Antibody variants against dephospho-CoA kinase

The target is the GTP-dependent dephospho-CoA kinase of Pyrobaculum arsenaticum: MTCYKLSRRRDLFAFPYPLTVWRDPPRSVEVVRDFVESYDIRHIYTVGDVVTRNFLEYGLAPTSVAVDEKTRRGIKVEGLGLYKRVIRVNNPPGYITEEAWAAVEEAVEGGVLIKVDGEEDMLSLAFIKLAPPRSVVAYGHYLGALVAIPVDWYRDSILRLFNYLEQCQQKA

The starting Fv, with its heavy (HC) and light (LC) chains each numbered sequentially: VH: EVQLLESGGDLVQPGGSLRLSCAASGFTFSSYAMSWVRQAPGKGLEWVSAISGSGGKTYYADSVKGRFTISRDNSQNTLYLQMNSLRVEDTAVYICAKDWFFFIGYFDYWGQGTLVTVSS VL: DIQMTQSPSSLSASVGDRVTITCRASQGIRSWLAWFQQKPGKAPKSLIYAASLLEDKVPTQFSGSGSGTDFTLTISSLQPEDFATYYCQQYEHKPFTFGGGTKVEIK

Structure prediction before any mutation:
Amino acid sequence: MTCYKLSRRRDLFAFPYPLTVWRDPPRSVEVVRDFVESYDIRHIYTVGDVVTRNFLEYGLAPTSVAVDEKTRRGIKVEGLGLYKRVIRVNNPPGYITEEAWAAVEEAVEGGVLIKVDGEEDMLSLAFIKLAPPRSVVAYGHYLGALVAIPVDWYRDSILRLFNYLEQCQQKA
Amino acid sequence: EVQLLESGGDLVQPGGSLRLSCAASGFTFSSYAMSWVRQAPGKGLEWVSAISGSGGKTYYADSVKGRFTISRDNSQNTLYLQMNSLRVEDTAVYICAKDWFFFIGYFDYWGQGTLVTVSS
Amino acid sequence: DIQMTQSPSSLSASVGDRVTITCRASQGIRSWLAWFQQKPGKAPKSLIYAASLLEDKVPTQFSGSGSGTDFTLTISSLQPEDFATYYCQQYEHKPFTFGGGTKVEIK
């Protein structure tokens, strides 16, 4: 059983890790497209409604996605019918709950839409941990940039953030 | 609903050329890689070529490399295969296939195919 | 290139029989294997992806299993509409490669 909550050093979770793209869509998605095509990336996982909408709209269909669908007025994510499996989870702010972790374990195989009741942003860490080789995990930075983590290059660096999480329960 | 409709198959002589087309509808065409898969008479499926959603990357099976060119026109929602220096062993039904995602390699939709016959 | 060895190449079975088709990859492909059904004169139809996950509207007599190099498609109770040729396809590495096919004939 795997459950984590943010404990300390919130500043490190907000750091704009590589690759951070300081461009508006569609240009932000075009930069990621150039990267994924150049390096034979096979999987893209998006976390967040805006990132997911932009990728679907501007030409990079993600392998699996996590959204909460209630965070912003006027943001509509079209194309979610692409995902043949829908998993609903509860995930409070600052947590990766057991059910959210299990949903990401399934989602890395592809074709999954995770609908989050709560906040989905911490699921990016679960995706970075669990994604197969040749994957990119993409999420929004609070200052408006697109963060796209190529796990083959940066997984180990990003996973050091787990040192600043506490386990919610005894490990199973 | 996703639809893929191939055209341009014909009878040609060895050394000839053909251009195949695949008209796509029911999805955002530019978001997905596309592939050509062929099936020779009495044989199984063989992947021939793929192209990224942007058209910026192309891939070919060794058997067709240098002779076939895959391309796409995203404004017309159309995939193409230019086949040059055709050989008898290129005789097959050529089938247009949609990648499920941007380029995972699994095809969730297939066309009916168009027959190419290469004979004297 | 990853070679996909599919067996048997053909089989005959009666309605209601359990049918098992195997597919072996020449090197590890994790679970990135799909199964397709093709009826005479028709386009291939996707049945299973990720080795074991059923596509939408695929009948539940179909199931897939395996990982690594050895994979199985099972038809638990053959129906008259299941007469077809079945192909496996790996999508771990380019070029994407198919098995040679298994023709299922109904007596």

All structures, and all judgments of whether an edit helps, harms or preserves binding, are computed rather than measured.

1. We begin with HC F102S, taking the starting Fv as our template. The phenylalanine rests against target V36, I41, R42, H43, I44 and L60. Judged against the template, the variant's predicted hold is far looser, so we keep phenylalanine. No reliable pose emerges, but serine is probably too small and polar for this largely hydrophobic patch.

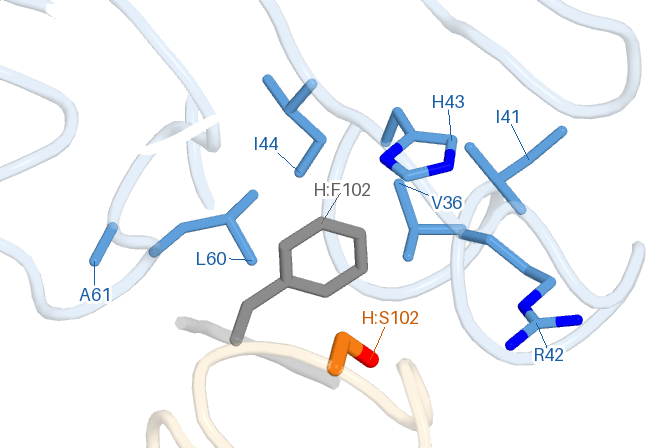
HC F102S, with the old side chain gray, the new one orange, and target residues including V36, I44 and L60 blue. The close-ups each come from a single predicted structure, whose polar contacts are dashed; the text follows the consensus of the predictions, so the two can differ.

2. This round pairs HC F101W with LC D56E. The phenylalanine contacts target P62, T63, L82, Y83 and G111, while the aspartate grazes target K84. The binder bearing both is predicted to engage far less tightly than the template, which stands. Its placement is uncertain. Tryptophan may be too bulky here, though we cannot separate the edits.

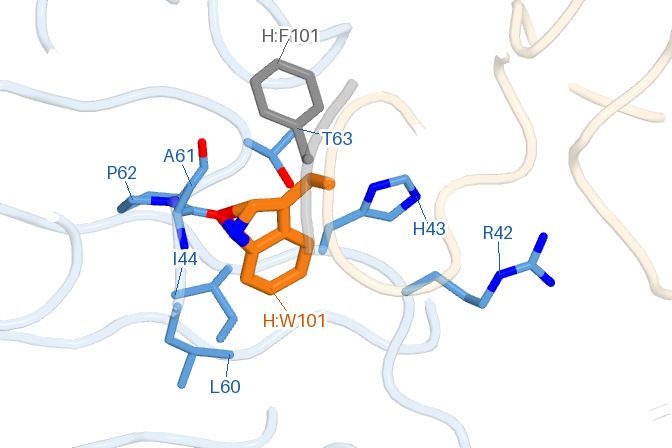
HC F101W near target A61, P62 and T63.

3. Now consider LC K94F. The lysine forms a salt bridge with target D40 but also lies near the positive target R42. The modelled association is strongly favored over the template's, and this variant becomes the template. The phenylalanine only brushes R42, while HC Y59 gains a hydrogen bond to D40. Relief of charge repulsion seems a likelier explanation than new packing.

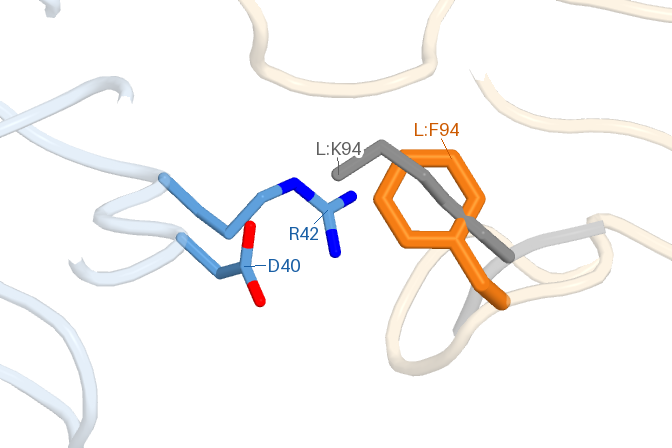
LC K94F beside target D40 and R42.

4. Next come HC F101N and HC I104V. The phenylalanine sits among target P62, T63, L82, Y83 and G111; the isoleucine touches target H43 and hydrogen-bonds through its backbone to target R42. The computed hold is far looser than the template's, and we keep neither edit. Asparagine trades the ring's contacts for target A61, bonding to its backbone, and valine loses H43. Either loss of packing could be responsible.

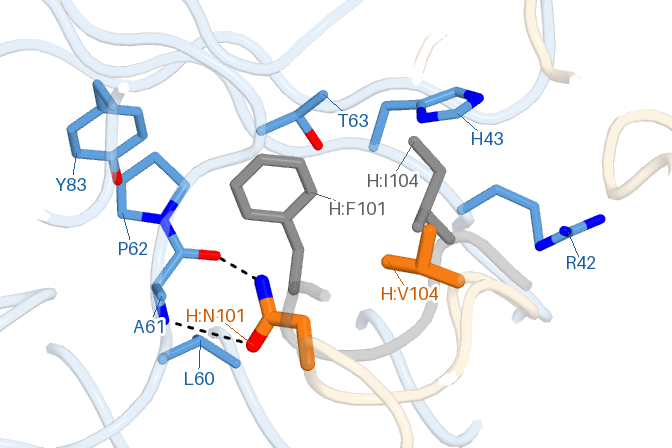
HC F101N and HC I104V with target R42, H43, A61 and P62.

5. HC Y59W replaces the tyrosine that hydrogen-bonds to target D40. This binder is expected to engage much less tightly than the template, so tyrosine stays. Tryptophan scarcely reaches D40, and HC W100 and HC F101 lose contacts with target L82. The larger ring may both forfeit the hydrogen bond and shift the binder's seating.

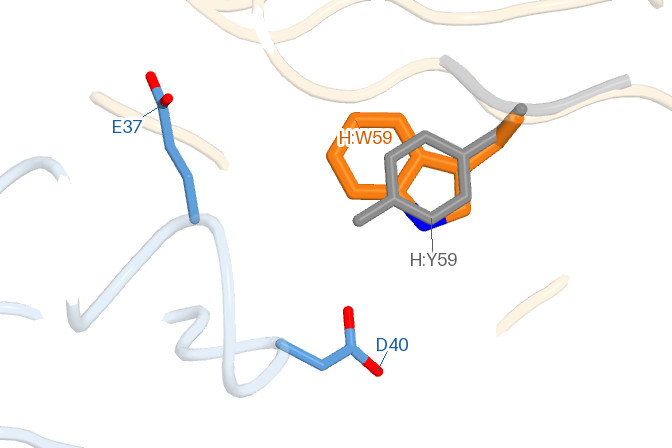
HC Y59W beside target E37 and D40.

6. We turn to HC I104W with LC A50N. The isoleucine meets target R42 and H43, and the alanine skims target E109. The predicted association is on par with the template's, and the template stays. Tryptophan adds target G110 and asparagine bonds to the E109 backbone, but LC contacts with target P132, P133 and R134 disappear. Gains and losses plausibly cancel.

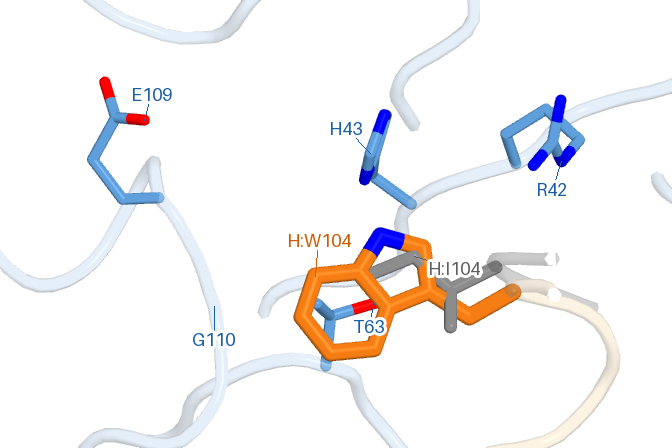
HC I104W with target R42, H43 and G110.

7. This round combines HC I104Y with LC H93D. The isoleucine again contacts target R42 and H43; the histidine lightly touches target R42 and R134. Against the template, the modelled hold is firmer, and we carry both edits forward. Tyrosine keeps the old contacts, adds target T63 and G110, and hydrogen-bonds to the backbone of target E109. Aspartate forms a salt bridge with R134. Broader packing, complementary charge or both could explain the gain.

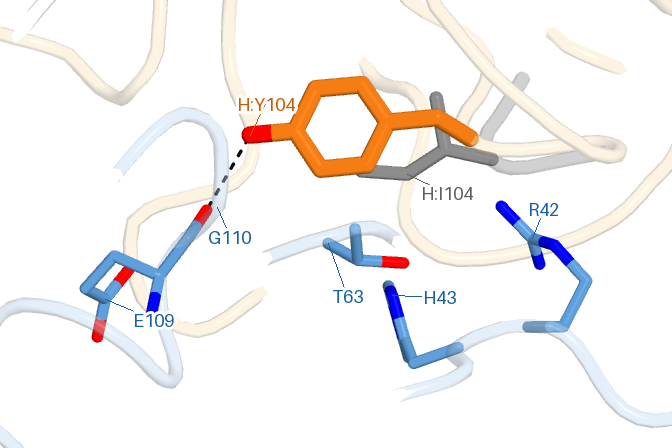
HC I104Y among target H43, T63, E109 and G110.

8. Take HC F102Y together with LC L53K. The phenylalanine lies against target V36, I41, I44 and L60, and the leucine just reaches target R85. The binder is predicted to engage about as tightly as the template, which we retain. Tyrosine preserves most of the packing and hydrogen-bonds to target E37, while lysine pairs with target E106. These polar contacts may only repay the cost of shedding water.

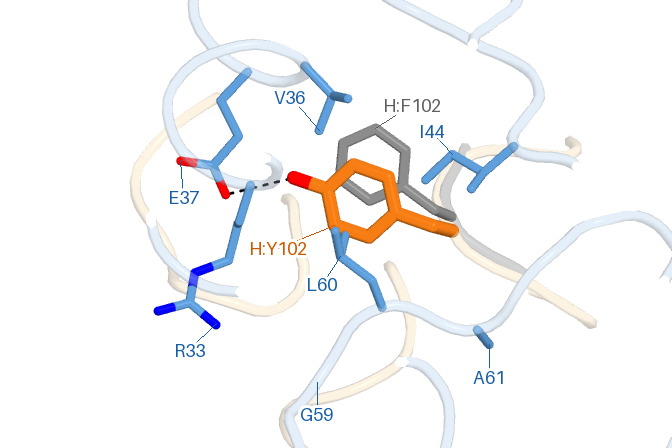
HC F102Y with target V36, E37, I44 and L60.

9. Here we have HC F102H and HC Y104R. The phenylalanine occupies that same hydrophobic patch, and the tyrosine contacts target R42, H43, T63, E109 and G110. The computed association is level with the template's, so neither edit is adopted. Histidine still meets target V36, I44 and L60 and bonds to the backbone of target I41. Arginine hydrogen-bonds to H43 and the E109 backbone. New polar bonds perhaps offset the reduced packing.

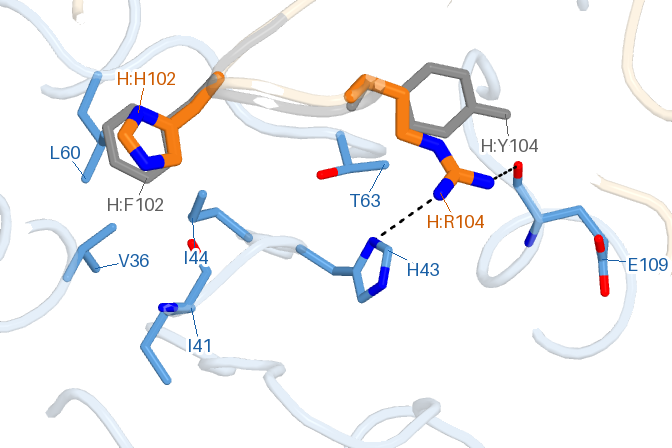
HC F102H and HC Y104R with target V36, I41, H43 and E109.

10. Now HC F102K comes with LC D56W. The phenylalanine touches target V36, I41, I44 and L60, and the aspartate sits at the edge of target K84. The predicted hold is far looser than the template's, and both edits are dropped. There is no dependable pose to inspect. Burying lysine's charge among hydrophobic residues is probably costly, although the tryptophan may contribute.

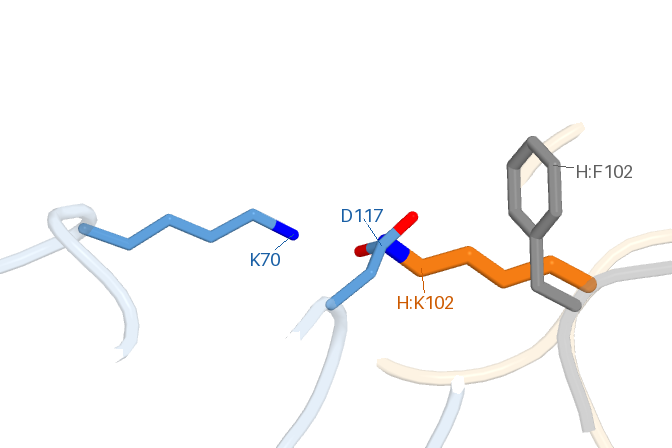
HC F102K near target K70 and D117, with the old binder overlaid on the new pose.

11. HC W100V and HC F101Y change two neighbors. The tryptophan contacts target L82, K84 and G111 and bonds to the L82 backbone; the phenylalanine contacts target P62, T63, L82, Y83 and G111. This binder is expected to engage slightly more tightly than the template, and replaces it. Valine hardly touches L82, but tyrosine retains the ring's contacts, adds target A61 and bonds to the L82 backbone itself. It may be taking over part of the tryptophan's job, though neither edit is tested alone.

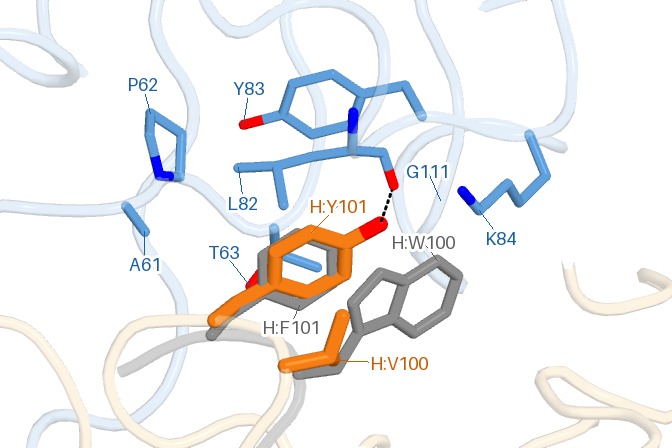
HC W100V and HC F101Y with target A61, L82, K84 and G111.

12. This round makes HC S31H and HC Y59R. The serine touches target G59 and bonds to its backbone, while the tyrosine now only grazes target D40. The modelled association is disfavored relative to the template, which stands. Arginine forms a salt bridge with D40, but histidine loses the G59 bond, and the HC G53 and HC S54 backbones lose bonds to target E37. Those losses apparently outweigh the added charge pairing, and either edit could be at fault.

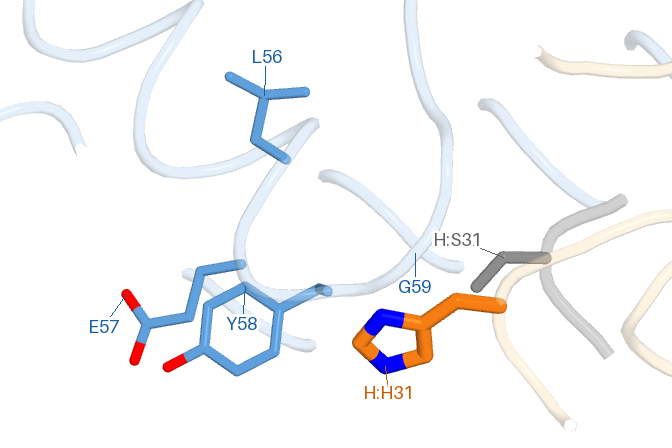
HC S31H beside target L56, E57, Y58 and G59.

13. LC D93W replaces the aspartate that pairs with target R134. Judged against the template, the computed hold is much looser, so aspartate stays. Tryptophan lies against target D40, R42 and R134, but the salt bridge is gone. This suggests that charge matters more than contact area beside these arginines.

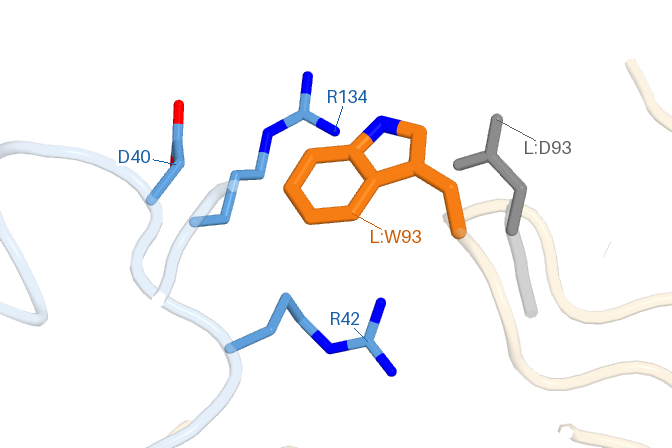
LC D93W among target D40, R42 and R134.

14. LC R30N changes an arginine that rests on target E109 and P132 and forms a salt bridge with E109. The binder is predicted to engage far less tightly than the template, so we keep arginine. Asparagine makes no lasting target contact, probably because it lacks both the reach and the charge.

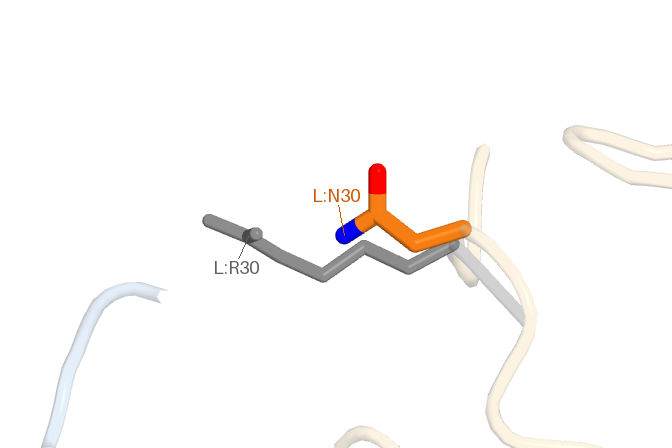
LC R30N, with the old binder overlaid on the new pose.

The best design overall comes from round 11 and carries HC W100V, HC F101Y, HC I104Y, LC H93D and LC K94F. Its interface is modelled with confidence, and its predicted binding is far better than the start's.

Its sequence: VH: EVQLLESGGDLVQPGGSLRLSCAASGFTFSSYAMSWVRQAPGKGLEWVSAISGSGGKTYYADSVKGRFTISRDNSQNTLYLQMNSLRVEDTAVYICAKDVYFFYGYFDYWGQGTLVTVSS VL: DIQMTQSPSSLSASVGDRVTITCRASQGIRSWLAWFQQKPGKAPKSLIYAASLLEDKVPTQFSGSGSGTDFTLTISSLQPEDFATYYCQQYEDFPFTFGGGTKVEIK

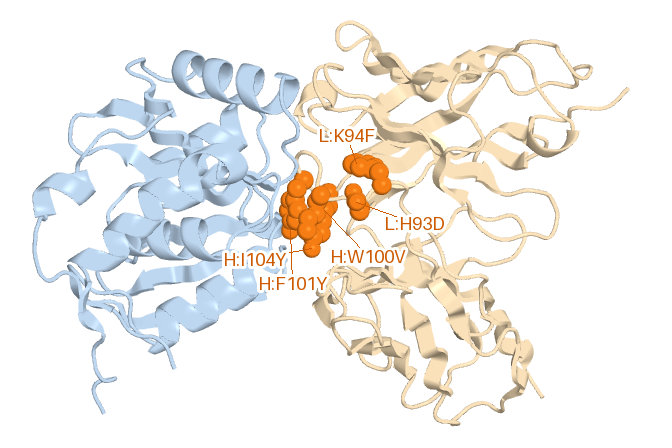
The whole final complex, with the target pale blue, the binder pale orange, and side chains that differ from the start as orange spheres.

So what does this target want? At the center, the predictions favor rings on the HC loop. HC 102 suits phenylalanine against target V36, I44 and L60, with tyrosine and histidine tolerated in paired edits. Tyrosines at HC 101 and HC 104 combine packing with hydrogen bonds to the target backbone, although each arrives alongside another edit.

Around that center, the predictions favor matched charges: arginine at LC 30 for target E109, aspartate at LC 93 for target R134, and neutral phenylalanine over lysine at LC 94, beside target R42. They also favor keeping HC Y59 and, less certainly, HC S31.

They argue against serine at HC 102, tryptophan at HC 59 or LC 93, and asparagine at LC 30. On evidence from paired edits only, they also disfavor lysine at HC 102 and asparagine or tryptophan at HC 101.